A minibinder against a LacI family regulator

The binder covered a mixed surface on a LacI family DNA-binding transcriptional regulator from Streptomyces: a short strand near the N terminus, a helix rich in alanine and leucine, and nearby loops bearing aromatic and charged side chains. All structures and binding outcomes described here came from computation, and none was measured.

The target sequence was: MVGQREWGDGLTSVSLDDRPAYVDAVRRLAELGHRRIAHVEGPQEFRHAHRRRSAWEETLRELGLPEGPVLPGGFTAEGGARATRELLTLAEPPTAIVYGNDLAATAGLSVAQELGVAVPDRLSVVGYDDTPLTRYTHPPPLSSARADARGWGEAAARALDRVLAGEEVAHVVLPPAEFVPRASIGPAPRP

The 93-residue starting binder was: MVSRVKRVIVRLKRNIALRVYLEDEKGRKAAIFNILLGADYPIGPPPPTEEEFDNNIDHYMSPGEADPEDVEELIEEFRKVAEKYGLELKVIR

The two are predicted to dock like this:
């Protein structure tokens, strides 16, 4: 009931399930022949960053692929650039990188260009959020994950309705984000 | 004694996040959920204070841009729900 809520107590949890989009992205990269698929992670004190890393890690395991390297990117352009440069200078660099968000991935595209690593021919790159910029990161447009904003609104409005009706609403799961492939992914390069 | 809800409050932060509160007749507020409209999604433990909520957004968020029309549609959906119960909706930008 509404009058029973206190600040911090009984707060209805709202979450987006990040897992399906990351699973789809990693599976698509595997279908394209990639085996060394890295992750540039967000800050692990956030549940969504942890969930995104776990989805990448578990999907590789389910596919029987080696665990690729993971480096911190902090959801920032600077962190994404630093991590990308480190990954691309490894003795056995990854052929695909799945970033924690679009900002880090966009910085990764810039580093790849700086180092002469062609995207998608030599490196596939995947972001998250599907911000408007992802459609104009030329060349190439960034593959990403898009939240269903209308589904969010409907779920949130239903949650408010239930709360105002006096229902106890402990957890609300929003519709999952959708993986949107674009030209930043392609077949794994030949050895 | 259970206080009646007087108002629904939506506090909007830079079109990238909002926090929904209920306010009772005595002016006491209870947050009921946080919604991220943009790129990053801090679905960690709900921050207990408004200051911690703001700090998480300011410090660790890479702000994705929410389409202003989507934000207004969401606010109107909340307004419709509030009106169903005879409550006003207050938006704090």
């Amino acid at each position: 009931m509404v009058g029973q809520r206190e600040w911090g107590d009984g707060l209805t949890s709202v979450s987006l399930d990040d897992r399906p989009a990351y699973v789809d992205a990693v599976r698509r990269l595997a279908e394209l022949g990639h085996r060394r698929i890295a992750h540039v992670e967000g800050p692990q004190e956030f549940r969504h960053a942890h969930r995104r890393r776990s989805a990448w890690e578990e999907t590789l395991r389910e596919l029987g692929l080696p665990e690729g390297p993971v480096l911190p990117g902090g959801f920032t352009a600077e962190g994404g650039a630093r991590a990308t440069r480190e990954l691309l200078t490894l003795a056995e660099p990854p052929t695909a990188i799945v970033y924690g968000n679009d900002l880090a991935a966009t910085a990764g595209l810039s580093v790849a260009q700086e180092l002469g690593v062609a995207v998608p021919d030599r490196l596939s790159v995947v972001g998250y959020d599907d911000t408007p910029l992802t459609r104009y990161t030329h060349p190439p447009p960034l593959s990403s994950a898009r939240a269903d904003a209308r589904g969010w609104g409907e779920a949130a409005a239903r949650a408010l309705d239930r709360v105002l009706a006096g229902e106890e609403v402990a957890h609300v799961v929003l519709p999952p984000a959708e993986f949107v492939p674009r030209a930043s992914i392609g077949p794994a390069p030949r050895p | 004694m259970v206080s009646r809800v007087k108002r629904v409050i939506v506090r909007l932060k830079r079109n990238i996040a909002l926090r929904v509160y209920l306010e009772d007749e005595k002016g006491r507020k209870a947050a009921i959920f946080n919604i991220l409209l943009g790129a990053d999604y801090p679905i960690g433990p709900p921050p207990p204070t408004e200051e911690e909520f703001d700090n998480n957004i300011d410090h660790y968020m890479s702000p994705g841009e929410a389409d202003p029309e989507d934000v207004e549609e969401l606010i109107e959906e909340f307004r419709k729900v509030a009106e169903k119960y005879g409550l006003e909706l207050k938006v704090i930008r």

The binder's third strand met the target strand through a backbone hydrogen bond from I32 to target T12. Its second helix laid L74, F78, V81 and Y85 along the target helix, from G153 to A165, while its P42 and Y60 rested on target F46. Each variant was compared with the template, the best design up to that point. Substitutions always refer to the binder.

The first variant was L36V/L37M/Y60H. Both leucines grazed target W152, and Y60 packed on target F46. The calculation showed no preference, and the starting design remained the template. None of the new side chains held a steady contact, but the pose shifted and binder I43 reached target V14, perhaps offsetting the losses.

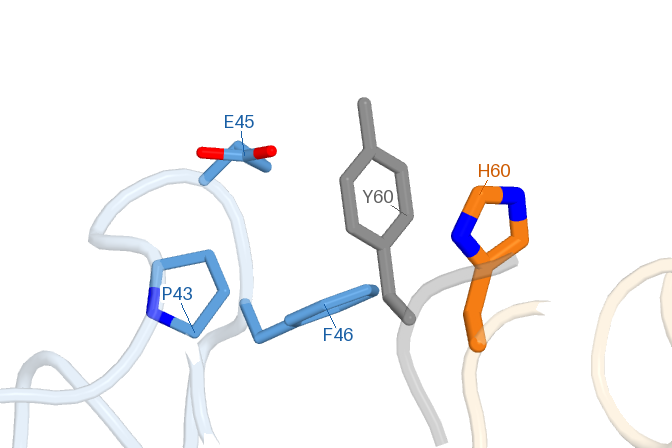
Y60H near target P43, E45 and F46, with the old side chain gray, the new one orange and target residues blue. Each close-up shows one of several predicted models, with close polar atoms joined by dashes; the description keeps to bonds found in a majority of the models.

V8I/Y60S changed a strand valine lying on target L160 and L164, along with the same tyrosine. It came out about level with the template. I8 kept only L160, and S60 made no steady contact. Having now been replaced twice without evident cost, the tyrosine seemed to contribute little.

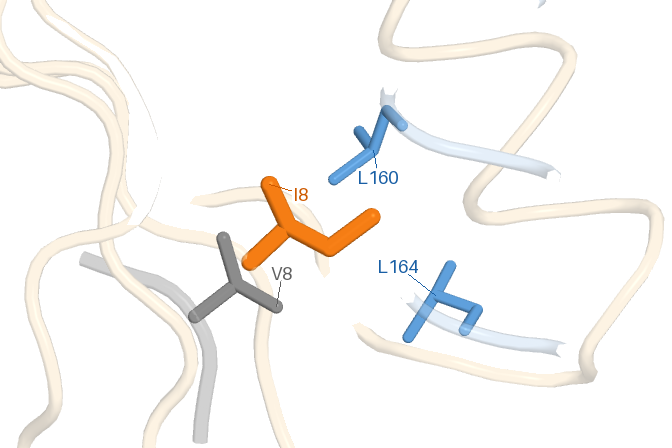
V8I beside target L160 and L164.

In R19Q/I43F/Y60H, R19 had no steady partner, I43 brushed target R47, and Y60 again lay on target F46. The calculation was indifferent. The pose moved, Q19 stayed free, and both F43 and H60 only skimmed target F46, so the new rings apparently found nowhere to settle.

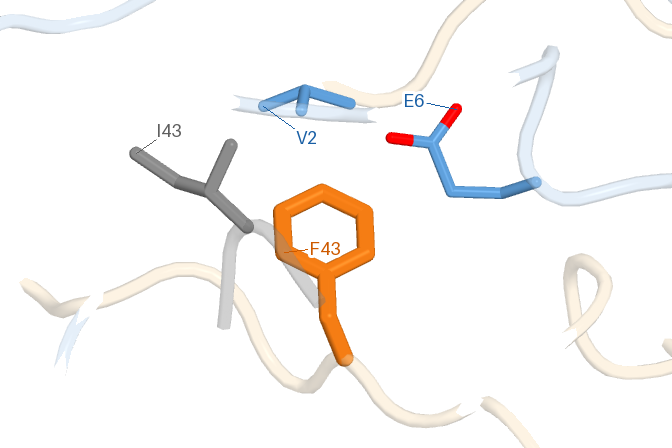
I43F with target V2 and E6, the old binder laid onto the new pose.

V5L/F33D/G38V replaced a valine on target V2, a phenylalanine against target V14, A159 and L160, and a glycine just touching target W152. It was neither favored nor disfavored. D33 gave up the hydrophobic patch, as one would expect of a carboxylate, and L5 and V38 made only glancing contacts. In the shifted pose, however, binder N34 met target S13, and binder I43 and H59 met target F46, which may have compensated.

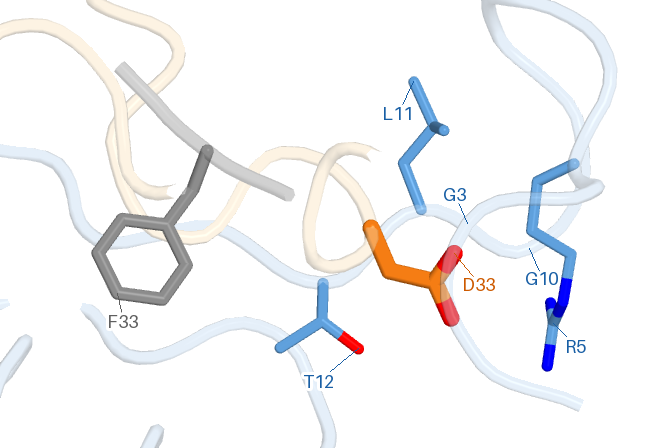
F33D with target G3, R5, G10, L11 and T12, the old binder laid onto the new pose.

Next came A30E/L37F/K84E. A30 had no steady contact, L37 grazed target W152, and K84 formed a salt bridge with target D161. The calculation disfavored this variant. Although E30 packed on target W7 and G8, and F37 on W152, E84 put a negative charge beside D161. Turning attraction into repulsion was the likeliest cause, though the substitutions were not tested separately.

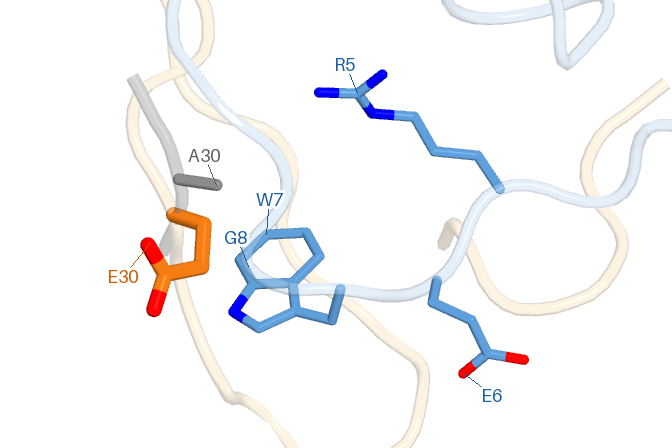
A30E alongside target R5, E6, W7 and G8.

D40Y/E50I altered an aspartate at the fringe of target H48 and a glutamate with no regular partner. The outcome was essentially unchanged. Y40 packed among target F46, H48 and F75, I50 brushed target E6, and the pose shifted to give binder Y41 a backbone hydrogen bond with target R47. These added contacts left the lack of improvement unexplained.

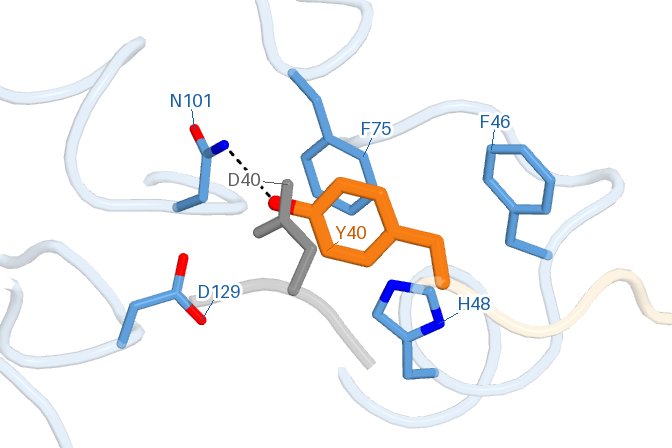
D40Y among target F46, H48, F75, N101 and D129, the old binder laid onto the new pose.

R19W/A31I enlarged the uninvolved R19 and an alanine lightly touching target L11. Again the calculation saw little difference. I31 packed on L11, while W19 found no partner. A little more hydrophobic contact at this margin seemed to count for little.

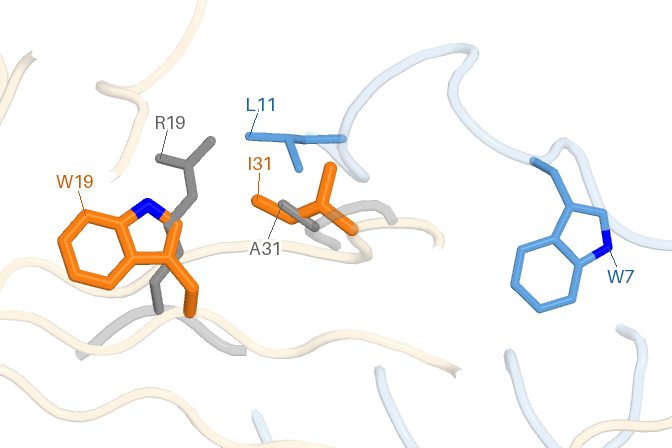
A31I and R19W, with target W7 and L11.

With V2A/G64P, the residues replaced were the binder's own V2, which had no steady contact, and a loop glycine grazing target T131. This was a draw with the template. Neither new residue engaged the target, consistent with both positions being peripheral.

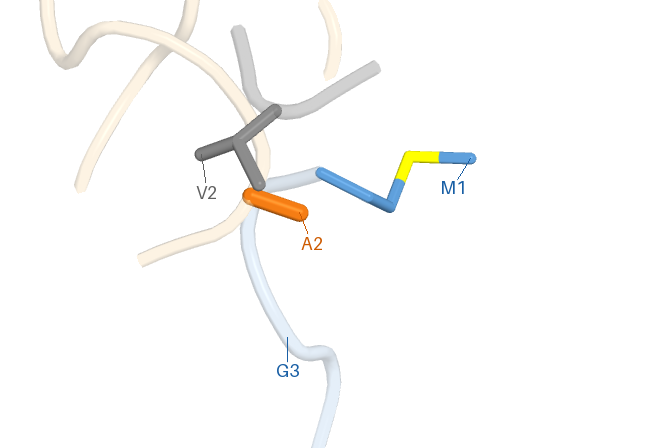
Binder substitution V2A near target M1 and G3.

A30I/K84R returned to the free alanine and the lysine paired with target D161. The calculation rated it on a par with the starting design. I30 made no steady contact, and a shift in pose traded some contacts for others. R84 preserved the salt bridge, supporting the idea that charge had been the trouble with K84E.

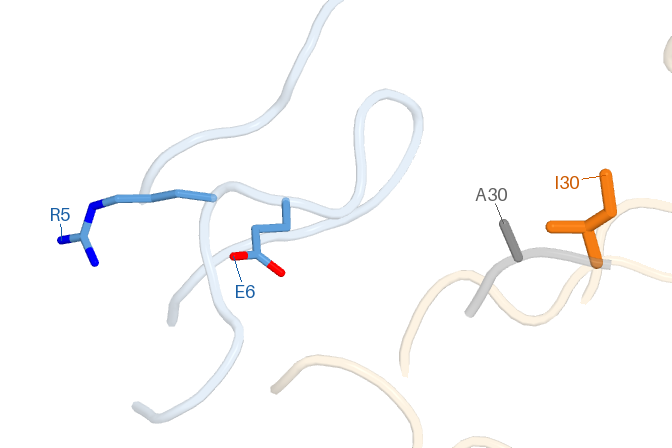
A30I near target R5 and E6.

F33M/Y85R changed the phenylalanine on target V14, A159 and L160, and the tyrosine that hydrogen-bonded to target D161 while packing on it, L164 and A165. The calculation favored the pair, which became the template. M33 kept the hydrophobic contacts and added target T12. R85 formed a salt bridge with D161 and still lay across L164 and A165. Backbone hydrogen bonds also appeared from binder N34 and L36 to target V14, and from binder Y41 to target R47. Flexible methionine may have let the strands pair more fully while arginine answered the acid, but the credit could not be divided.

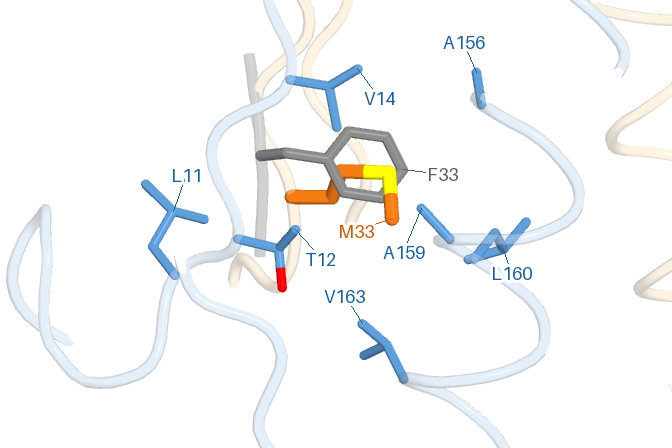
F33M among target L11, T12, V14, A156, A159, L160 and V163.

On this template, K29E/E77K reversed two charges: K29 skimmed target Q4, and E77 skimmed target G153 and A157. No preference emerged, and neither was kept. E29 had no steady partner, whereas K77 packed on G153 and A157. That gain was possibly cancelled as binder M33 left target V14 and binder P63 left target L103.

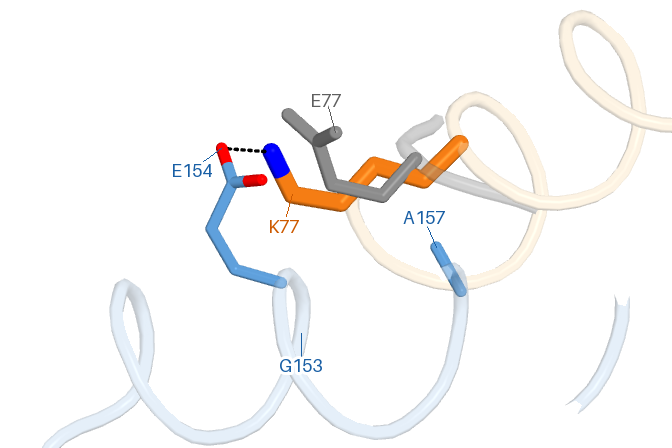
E77K beside target G153, E154 and A157.

P63W/R85F replaced a proline packed on target F75 and L103, and the arginine paired with target D161. It was strongly disfavored by the calculation. W63 lay on target H48 and F75. F85 packed on target D161, L164 and A165, but unlike tyrosine or arginine it offered the carboxylate no polar partner. The pose shifted, and binder L36 lost its backbone bond to target V14. The bulky tryptophan, the lost salt bridge or both could have been responsible.

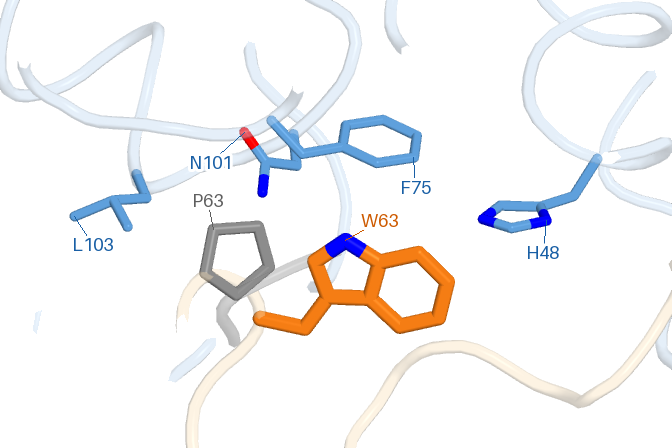
P63W with target H48, F75, N101 and L103.

In I32V/I35E/D67A, I32 bonded through its backbone to target T12 and packed on V163, I35 packed on target V14, and D67 brushed target R135. The calculation preferred the template. V32 retained its contacts and A67 made none, while E35 set a charge against the nonpolar V14. That mismatch plausibly disturbed the strand pairing, since the pose moved and the bond from binder L36 to V14 disappeared.

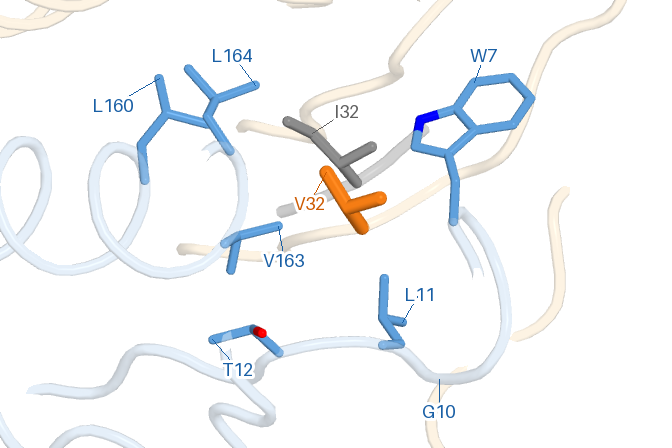
I32V with target W7, L11, T12, L160, V163 and L164.

N34D/E50D involved an asparagine that packed on target L11 and made backbone bonds to T12 and V14, plus the uninvolved E50. This variant was favored, and both substitutions were carried forward. D34 kept the backbone bonds but dropped the L11 packing, D50 still had no steady contact, and binder I43 came off target F46. Nothing in these contacts explained the gain.

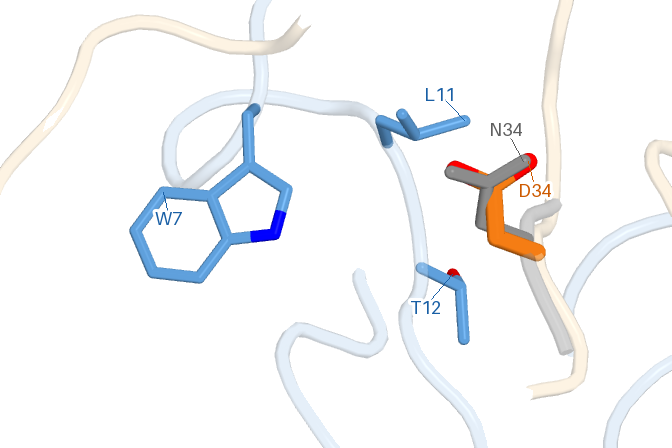
N34D beside target W7, L11 and T12.

I32M/A39R lengthened an isoleucine now packed on target R5 and V163, and an alanine grazing target H48. The calculation went against it, so the template stood. M32 kept V163 and the backbone bond to target T12 while exchanging R5 for W7, and R39 gained a salt bridge with target D129. The cause was unclear, although losing a branched side chain that suits a strand may have mattered.

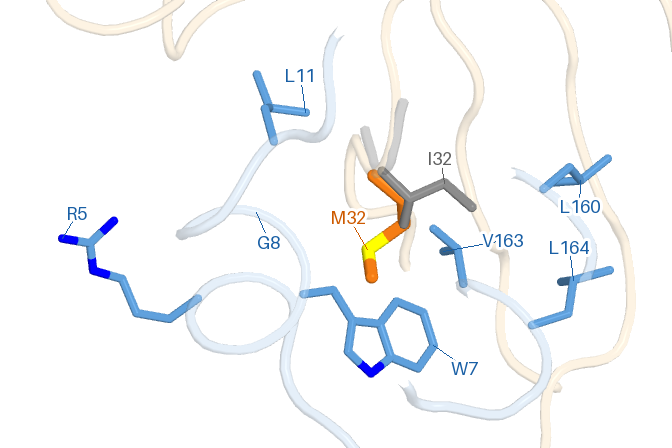
I32M among target R5, W7, L11, L160, V163 and L164.

A31P/P45E/F78L changed an alanine brushing target R5 and L11, a proline without steady contacts, and a phenylalanine on target A156, A157 and L160. The calculation favored it, making it the new template. P31 packed on target W7, binder E45 just reached target R47, and L78 held A156 and L160. Elsewhere, binder L36, I43 and A66 gained packing on target S15, F46 and W152, respectively. The smaller leucine may have let the helices sit closer, though proline against the tryptophan ring could equally have helped.

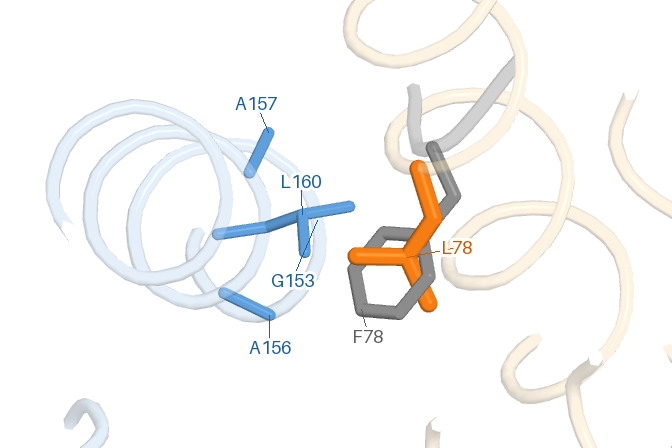
F78L facing target G153, A156, A157 and L160.

L36F/I43D took on two well-connected residues. L36 made a backbone bond to target V14 and packed on S15. I43 by now made a backbone bond to target E45 and packed on it, F46, R47 and H50. The variant was heavily disfavored. F36 kept its contacts and added a backbone bond to target L16, but D43 lost every steady contact, and neighboring binder D40 and Y41 lost contacts with target R47. Removing the loop's hydrophobic anchor was the more probable cause.

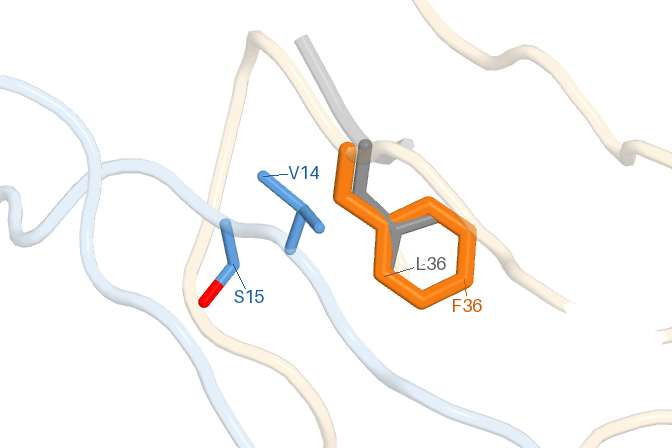
L36F beside target V14 and S15.

M33F/L74T restored the original phenylalanine where methionine packed on target T12, V14, A159 and L160, and shortened a leucine lying across target W152, G153 and A156. The calculation disfavored this by a wide margin. F33 traded V14 for A156, and T74 retained only G153. Threonine is small, polar and poor at forming helices, so it probably underfilled the contact, but the returning ring may have shared the blame.

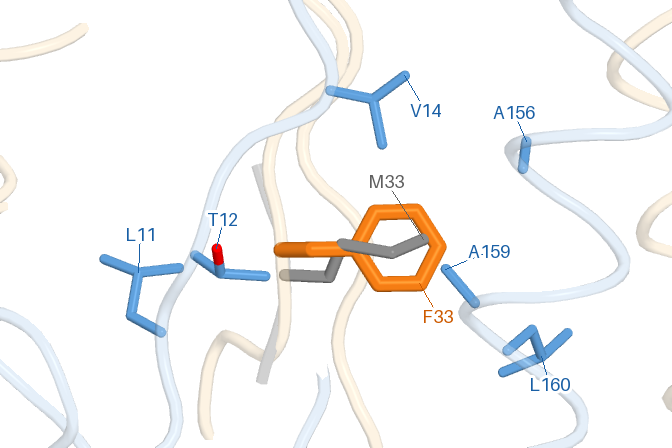
M33F among target L11, T12, V14, A156, A159 and L160.

The best design overall carried A31P/F33M/N34D/P45E/E50D/F78L/Y85R. The calculation favored it greatly over the start and predicted its interface with confidence.

Its sequence was: MVSRVKRVIVRLKRNIALRVYLEDEKGRKAPIMDILLGADYPIGEPPPTDEEFDNNIDHYMSPGEADPEDVEELIEELRKVAEKRGLELKVIR

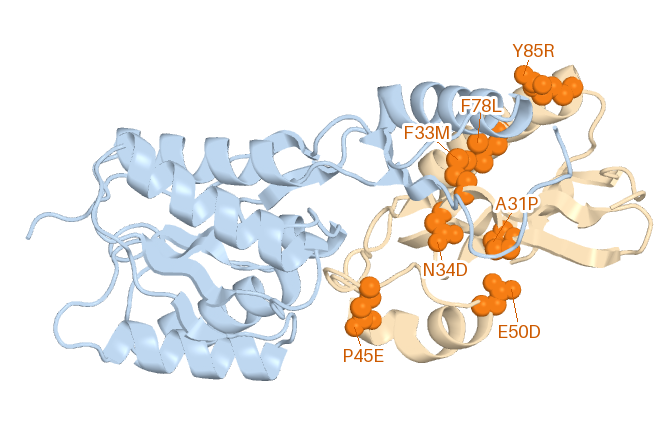
The final complex, with the target pale blue, the binder pale orange and side chains that differ from the start as orange spheres.

For this target, the predictions favored a binder strand paired with target T12 and V14 through the backbone of residues 32, 34 and 36, with isoleucine at 32 and 35 and methionine at 33 covering the adjoining nonpolar surface. Along the target helix, they favored aliphatic side chains, L74, L78 and V81, over the stretch from target W152 to L160, and a positive charge facing target D161, best seen with R85. In the binder's loop, the favored arrangement had hydrophobic I43 against target F46 and R47, with D40 paired to target R51. Binder positions 2, 19 and 60 appeared tolerant on the starting template.

The changes to avoid, by the same predictions, were an acid at 84 or a purely nonpolar ring at 85 next to target D161, acids at 35 or 43, a small polar residue at 74, and possibly great bulk at 63. Each of these was seen only alongside other substitutions, so the individual assignments remain inferences.